The target is the ATP-dependent Clp protease adapter protein ClpS from Rhodobacterales.

Target sequence: MALPLGNTRSMLSNVTLMADRKDNDDNDVGVALDVKPKTKRPPLYKVMILNDDFTPMEFVVMVLERFFGMSHAQSFELMLTVHKKGLAVVGVYSHEIAETKVAQVMDFAQRHQHPLQCTMEKE

Starting nanobody, numbered sequentially along the chain: QVQLVETGGGLVQAGGSLRLSCVASGGTSSIDIMGWFRQAPGKERDFVAGINLGDGTTYYQDSVKGRFTISRDNAKNTVYLQMNSLKPEDTAVYYCKARLKRGPETYVSKYVWGRGTLVTVSS

Here is the predicted structure of the unmutated complex.
């Protein structure tokens, strides 16, 4: 059976069992042990846009369209969520990709002179 | 508690200048951005200008770029708004606002408002 994708930290990349003790490790399990990878999936990270009263809402919409591939309508709705709830999750990625997205947004905001904040958190 | 007090408002002829001051007190090391909003009669409060107290980065609404300059004196916990080439459309109550630094485990910024100072620009 294929290794489970997804949410269990201990399952995805488990290493194959090694054959070693014959008498107590004898059965069908011996065949499977050689191909058991470590199943631990790398953790995923939420990327979040935080509300900031010094940043125009139109800029938040632009960020969502440019860096997160959202339509204008999706971006507007998520911008309203940021405004009303104080933050919104805008994507979930591997650690390296999440870091890149946060850096891209923070750099873009700084270059356009907006103090918008973007951060990431383990899911 | 952080408190903000604005001074410098008044009546000025179109084309004239005013300088607003905002003095912060009470835990001012917690402030990361200070700035100005304004509210004209019958309108919502709108962003005018802001400054990051750490790195000095400035932020401006497009309609005031080139006419207004925000600056800081960190030793006095004071932020200034130099308003030049004033127009009747600049008539409003001007409010100082501060964004407080977030703790590492919170994603919601806190804000403090000043009481406002009236600027009237006559034609």
């Amino acid at each position: 059976m294929a290794l489970p994708l997804g949410n269990t930290r201990s399952m995805l990349s488990n290493v194959t069992l090694m054959a070693d003790r014959k008498d107590n490790d004898d059965n069908d399990v011996g065949v499977a042990l050689d191909v058991k990878p470590k199943t631990k999936r790398p953790p995923l990270y939420k990327v979040m846009i935080l509300n900031d009263d010094f940043t125009p809402m139109e800029f938040v919409v632009m960020v969502l369209e440019r860096f997160f591939g959202m339509s204008h309508a999706q971006s507007f709705e998520l911008m309203l969520t940021v405004h009303k709830k104080g933050l919104a999750v805008v994507g979930v990625y591997s650690h390296e990709i999440a870091e890149t997205k946060v850096a891209q947004v923070m750099d873009f905001a700084q270059r356009h002179q907006h103090p918008l904040q973007c951060t990431m958190e383990k899911e | 508690q952080v408190q903000l007090v604005e001074t410098g408002g008044g009546l000025v002829q179109a084309g004239g200048s005013l300088r607003l001051s905002c003095v912060a007190s009470g835990g001012t090391s917690s402030i990361d951005i200070m700035g100005w909003f304004r509210q004209a009669p019958g309108k919502e409060r709108d962003f005018v200008a802001g400054i990051n107290l750490g790195d000095g980065t400035t932020y401006y609404q497009d309609s005031v770029k080139g006419r207004f300059t925000i600056s800081r004196d960190n030793a006095k916990n004071t932020v200034y708004l130099q308003m030049n080439s004033l127009k009747p459309e600049d008539t409003a109550v001007y409010y100082c606002k501060a964004r407080l630094k977030r703790g590492p485990e919170t994603y919601v910024s806190k804000y403090v408002w000043g009481r406002g100072t009236l600027v009237t620009v006559s034609s």

All structures and outcomes here are predictions from a model, and none has been checked by experiment.

The first variant put alanine in place of the nanobody's Gly35, arginine in place of Lys97 and threonine in place of Ser109. It ranked far worse than the starting design, and the model could not place it with confidence. Lys97, in CDR3, had formed a salt bridge with the target's Asp53 and rested against Phe54, a ring that Gly35 also grazed. Arginine keeps the charge, so added bulk near that ring may have been the trouble.

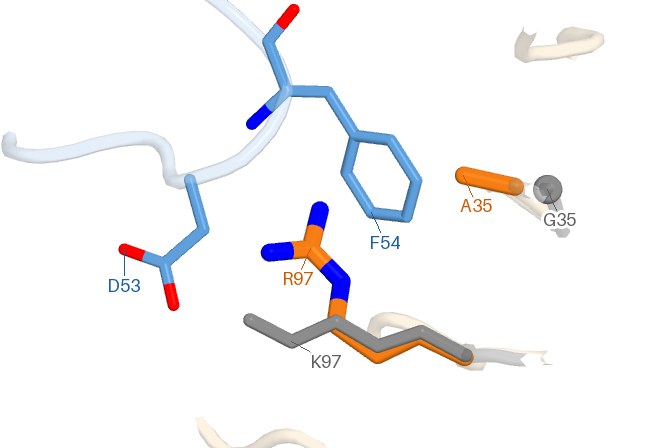
Arginine at 97 and alanine at 35 on the earlier pose near Asp53 and Phe54, with old side chains gray, new ones orange and target residues blue. In every panel, a dashed line is a polar contact in that particular model; the discussion ignores those that don't recur across predictions.

Next came glutamate in place of Asp32 and isoleucine in place of Met34, both in CDR1. Computed binding went up, and this became the parent sequence. The longer Glu32 just reached the target's Gln117, while Ile34 gave up methionine's faint touch on Phe54. Such small shifts do little to explain the gain.

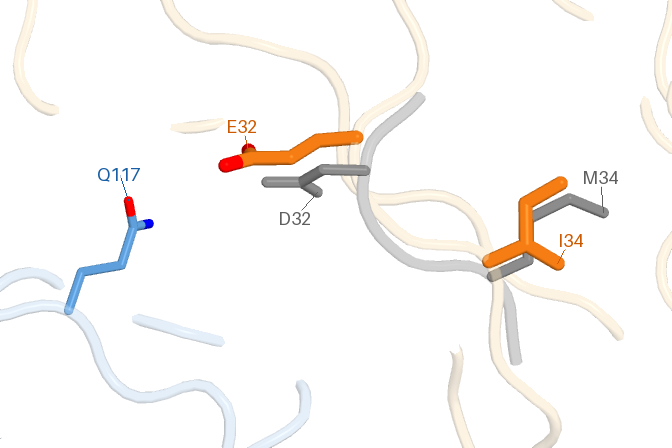
Isoleucine at 34 and glutamate at 32, with the target's Gln117.

Leucine in place of Ile33, methionine in place of Arg99 and arginine in place of Glu105 were together predicted to boost binding, and all were carried forward. Leu33 kept isoleucine's hydrophobic contact with the target's Phe54 and Pro115. Met99 simply lay against Asp52, giving up arginine's salt bridge to that residue and its hydrogen bond to the Pro115 backbone, and Arg105 made no lasting contact. Nearby, the binder's Arg102 gained a hydrogen bond to the backbone of the target's Asn51. The salt bridge was evidently dispensable, perhaps because partly burying charged groups has its own cost.

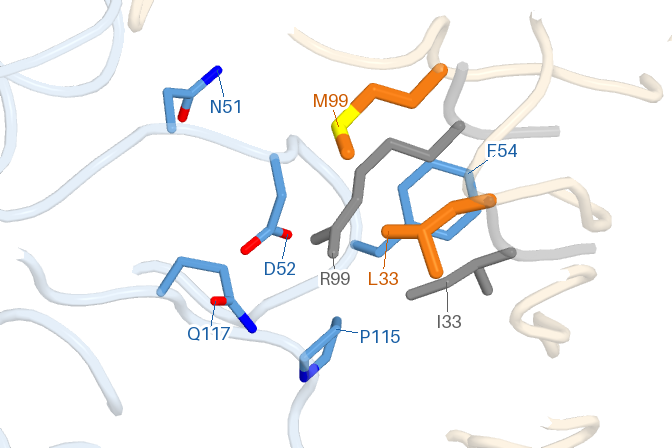
Methionine at 99 and leucine at 33, with the target's Asn51, Asp52, Phe54, Pro115 and Gln117.

With glycine in place of Leu33, serine in place of Gly35 and histidine in place of Tyr59, the nanobody was much less likely to bind, by the model. No reliable pose emerged. Glycine removed the side chain that had covered the target's Phe54 and Pro115, and histidine shrank the CDR2 ring lying along Gln113, His114 and Pro115. Either could have undermined this patch.

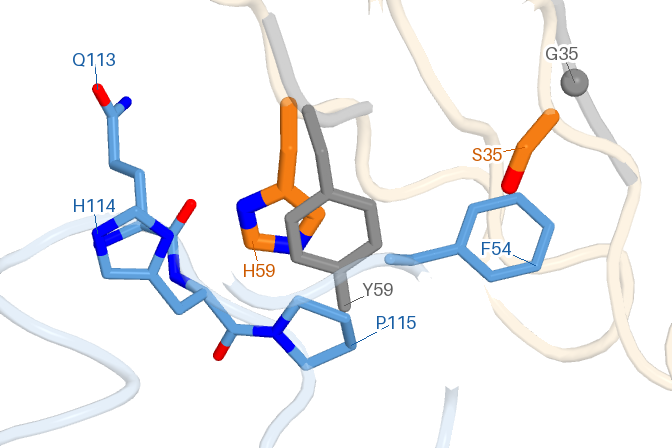
Histidine at 59 and serine at 35 on the earlier pose, by the target's Phe54, Gln113, His114 and Pro115.

Another variant carried phenylalanine in place of Ile34, tyrosine in place of Lys97 and threonine in place of Tyr111. Computed binding fell sharply, leaving the pose uncertain. In the parent, Tyr111 of CDR3 had hydrogen-bonded to the target's Asn51 and leaned on Asp52 and Asp53. Threonine is probably too short for that job, and tyrosine at 97 cannot supply a positive charge for Asp53.

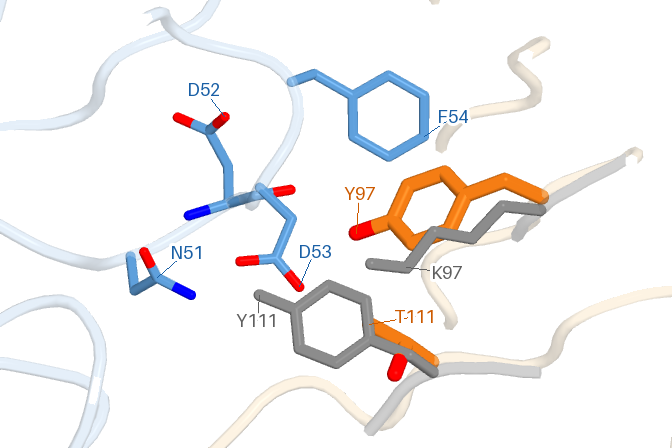
Threonine at 111 and tyrosine at 97 on the earlier pose, beside target residues Asn51 to Phe54.

Arginine in place of Gly50, phenylalanine in place of Tyr59, aspartate in place of Arg102 and threonine in place of Tyr107 gave a variant expected to be a far weaker binder. The pose moved. Arg50 found hydrogen bonds to the target's Phe54, Gln113 and His114, but Asp102 lost arginine's hold on Leu50 and Asn51. Thr107 traded tyrosine's broad contact around the target's Leu50 and Leu87 for a backbone hydrogen bond to Gln117. The new polar contacts apparently could not make up for the lost packing.

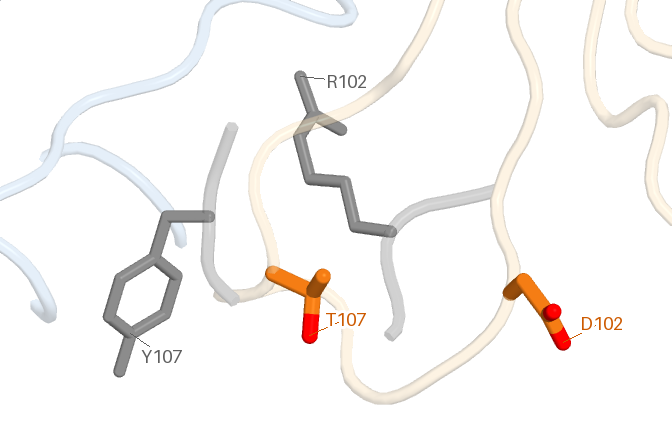
Threonine at 107 and aspartate at 102, with the old binder laid onto the new pose.

Asparagine in place of Leu33, paired with proline in place of Tyr59, ranked far below the parent. The model found no convincing placement. Both original side chains had pressed on the target's Pro115, a nonpolar surface likely to be poorly served by a polar amide and the loss of an aromatic ring.

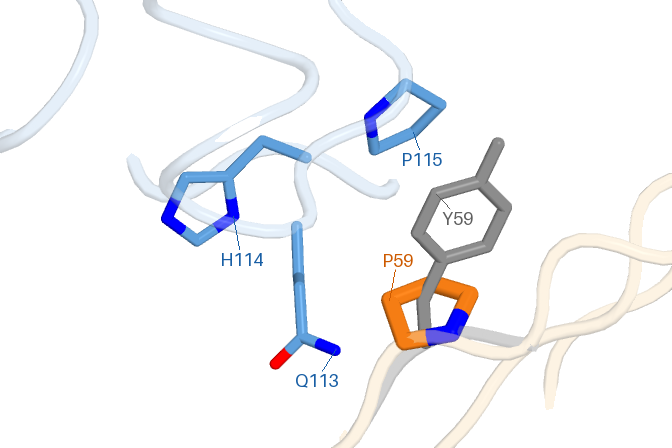
Proline at 59 on the earlier pose, near the target's Gln113, His114 and Pro115.

Histidine in place of Tyr59 was then combined with glutamate in place of Tyr111. The pair was predicted to diminish binding greatly, with no dependable pose. Besides removing two interface tyrosines, it put a negative charge where Tyr111 had met the target's Asp52 and Asp53, which would plausibly repel it.

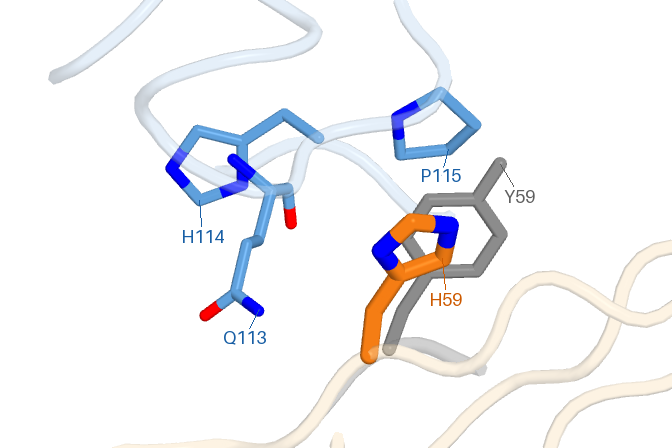
Histidine at 59 on the earlier pose, with the target's Gln113, His114 and Pro115.

The following variant had leucine in place of Tyr59, asparagine in place of Met99 and glutamate in place of Val108. It too ranked far worse and could not be docked confidently. Met99 had lain against the target's Asp52 and Val108 against Gly86, so two nonpolar contacts turned polar just as the ring beside Pro115 disappeared. Their separate effects cannot be told apart.

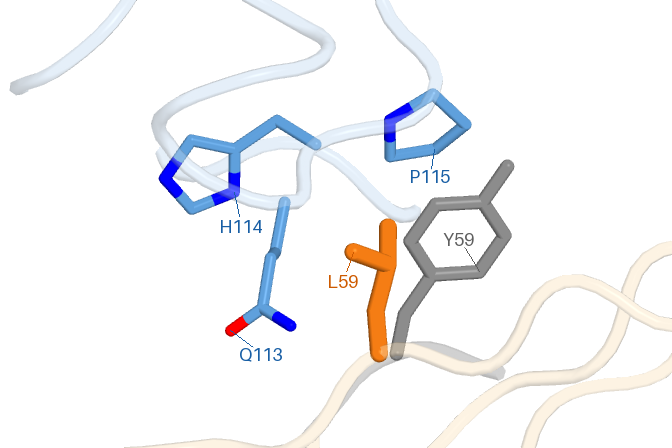
Leucine at 59 on the earlier pose, alongside the target's Gln113, His114 and Pro115.

Serine in place of Thr57, isoleucine in place of Arg102 and glutamate in place of Lys110 sent computed binding steeply down. Only Arg102 had been in steady contact, lying on the target's Leu50 and hydrogen-bonding to the Asn51 backbone, and isoleucine did neither. That loss is the likeliest cause, although the charge reversal at 110 may also have mattered near an acidic loop.

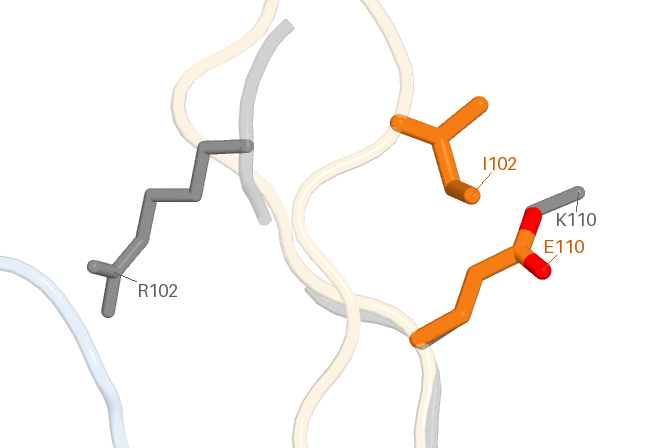
Isoleucine at 102 and glutamate at 110, with the old binder laid onto the new pose.

A variant with valine in place of the binder's Leu53, asparagine in place of Thr106, leucine in place of Tyr107 and alanine in place of Ser109 ranked better, becoming the new parent sequence. Tyr107 had spread across the target's Met48, Leu50, Leu87 and Thr119 and hydrogen-bonded to Glu121. Leu107 kept only the two leucines, while its neighbor Val108 gained contact with Leu87. Ala109 still brushed Asn51, and Val53 and Asn106 stayed clear of the target. A compact hydrophobic side chain may fit this strand surface well, though any of the four mutations could have contributed.

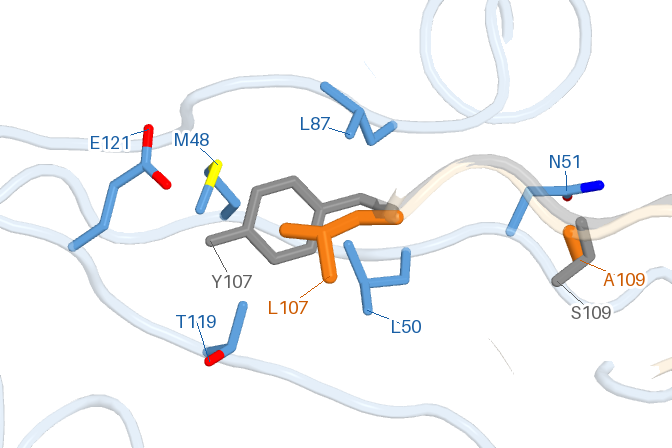
Leucine at 107 and alanine at 109, with the target's Met48, Leu50, Asn51, Leu87, Thr119 and Glu121.

Arginine in place of Leu33 and leucine in place of Tyr111 made binding much less likely, by the model. No trustworthy pose was found. The first brought a charge to the target's nonpolar Phe54 and Pro115, and the second left no side-chain group able to hydrogen-bond to Asn51, so both seem poor matches.

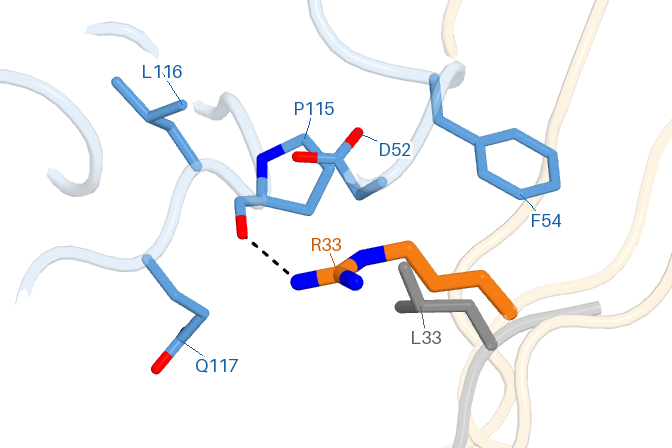
Arginine at 33, with the target's Asp52, Phe54, Pro115, Leu116 and Gln117.

Tyrosine in place of Ile34, alanine in place of Gly35 and phenylalanine in place of Tyr59 produced a much weaker predicted binder. Tyr34 made no steady contact, but Ala35 and Phe59 both met the target's Phe54, and the pose shifted. The binder's Phe37 came away from Asp53, and Val108 from Leu87. Crowding around Phe54 may have displaced the nanobody.

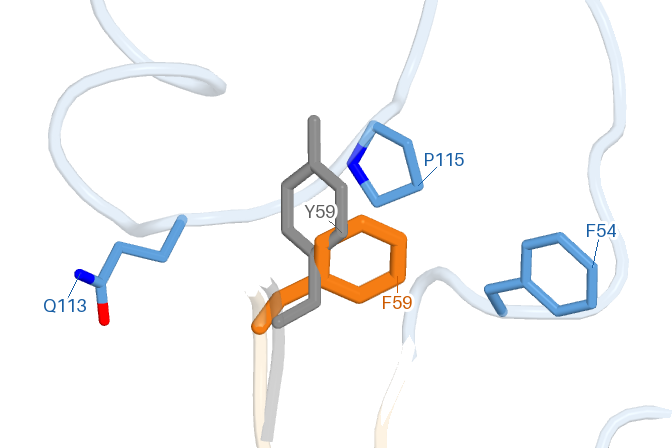
Phenylalanine at 59 with the target's Phe54, Gln113 and Pro115, the old binder laid onto the new pose.

With valine in place of Gly50, aspartate in place of Met99 and asparagine in place of Tyr111, the ranking dropped a long way. Val50 pressed on the target's Phe54 and Pro115, and Asn111 hydrogen-bonded to Asp53 instead of Asn51. Asp99 sat close to the like charges of Asp52 and Asp53, probably an unfavorable arrangement. In the altered pose, the binder's Leu107 and Val108 lost contact with the target's Leu50 and Gly86, respectively.

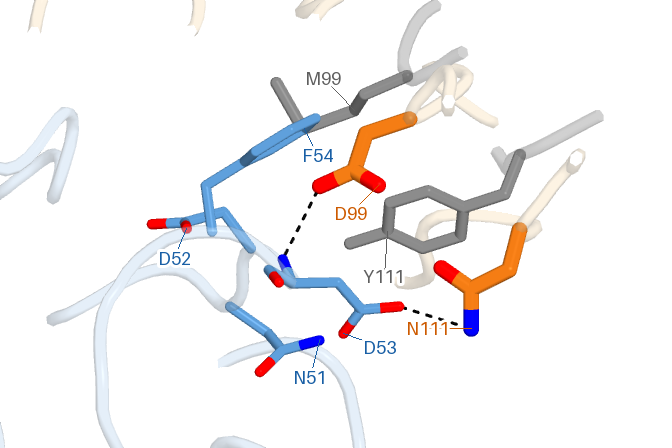
Aspartate at 99 and asparagine at 111, with target residues Asn51 to Phe54.

Phenylalanine in place of Leu33, histidine in place of Tyr59, arginine in place of Met99 and valine in place of Ala109 were predicted to diminish binding severely. The pose was too uncertain to read. Arg99 had been compatible with the starting pose, so suspicion falls more on the changes flanking the target's Pro115, or on extra bulk beside Asn51.

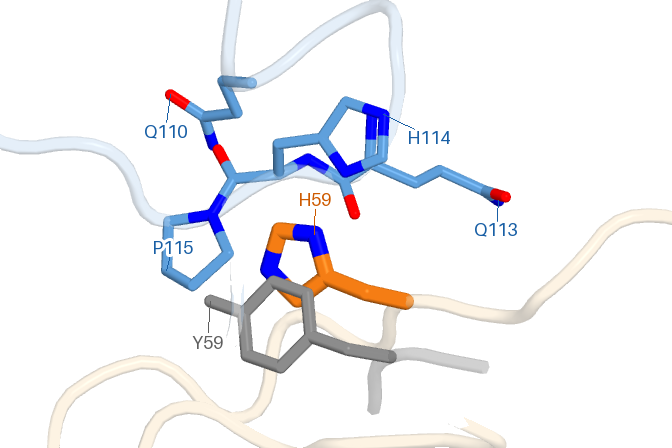
Histidine at 59, with the target's Gln110, Gln113, His114 and Pro115.

Tyrosine in place of Leu33 and leucine in place of Val108 ranked far worse than the parent. Yet Tyr33 still lay on the target's Phe54 and Pro115, and Leu108 on Gly86 and Leu87. The contacts do not account for the drop, though both side chains were larger and may have fitted less comfortably.

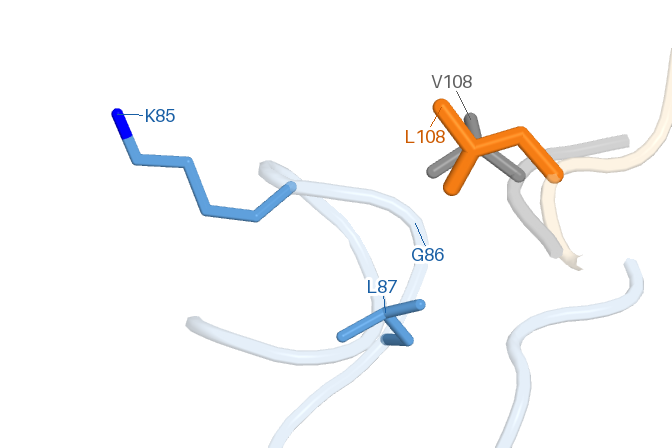
Leucine at 108, with the target's Lys85, Gly86 and Leu87.

The best design overall was therefore the variant that introduced Leu107. It ranked far better than the start, had a confidently predicted interface, and carried Glu32, Leu33, Ile34, Val53, Met99, Arg105, Asn106, Leu107 and Ala109.

Final sequence: QVQLVETGGGLVQAGGSLRLSCVASGGTSSIELIGWFRQAPGKERDFVAGINVGDGTTYYQDSVKGRFTISRDNAKNTVYLQMNSLKPEDTAVYYCKAMLKRGPRNLVAKYVWGRGTLVTVSS

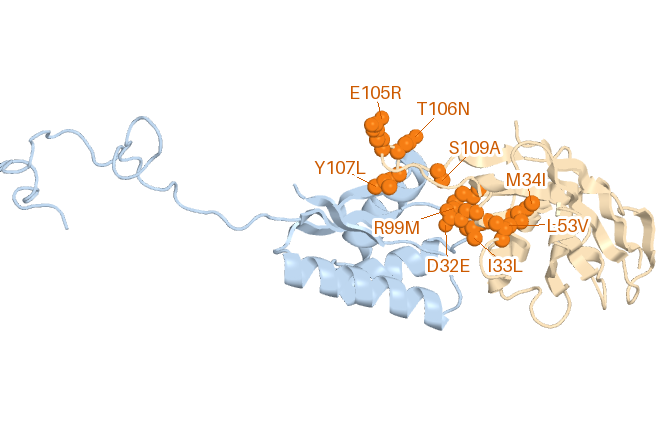
The final complex, with the target pale blue, the binder pale orange and the side chains that differ from the start as orange spheres.

For this target, the predictions favor a close hydrophobic fit around its Phe54 and Pro115. The binder supplies it with leucine or isoleucine at 33, framework Phe37 and Phe47, and Tyr59, which also lies along Gln113 and His114. Against the target's Asn51, Asp52 and Asp53, they favor the binder's Lys97 for a salt bridge, Met99 for packing, and Arg102 and Tyr111 for hydrogen bonds to Asn51. The target's Leu50, Gly86 and Leu87 appear to suit compact nonpolar residues such as Leu107 and Val108.

The predictions argue against negative charge facing the target's aspartates, enlarging the binder's Gly35 or Gly50, putting glycine or a polar or aromatic residue at 33, and replacing Lys97, Arg102, Tyr59 or Tyr111. Because every variant combined mutations, these preferences are inferred from patterns rather than established one residue at a time.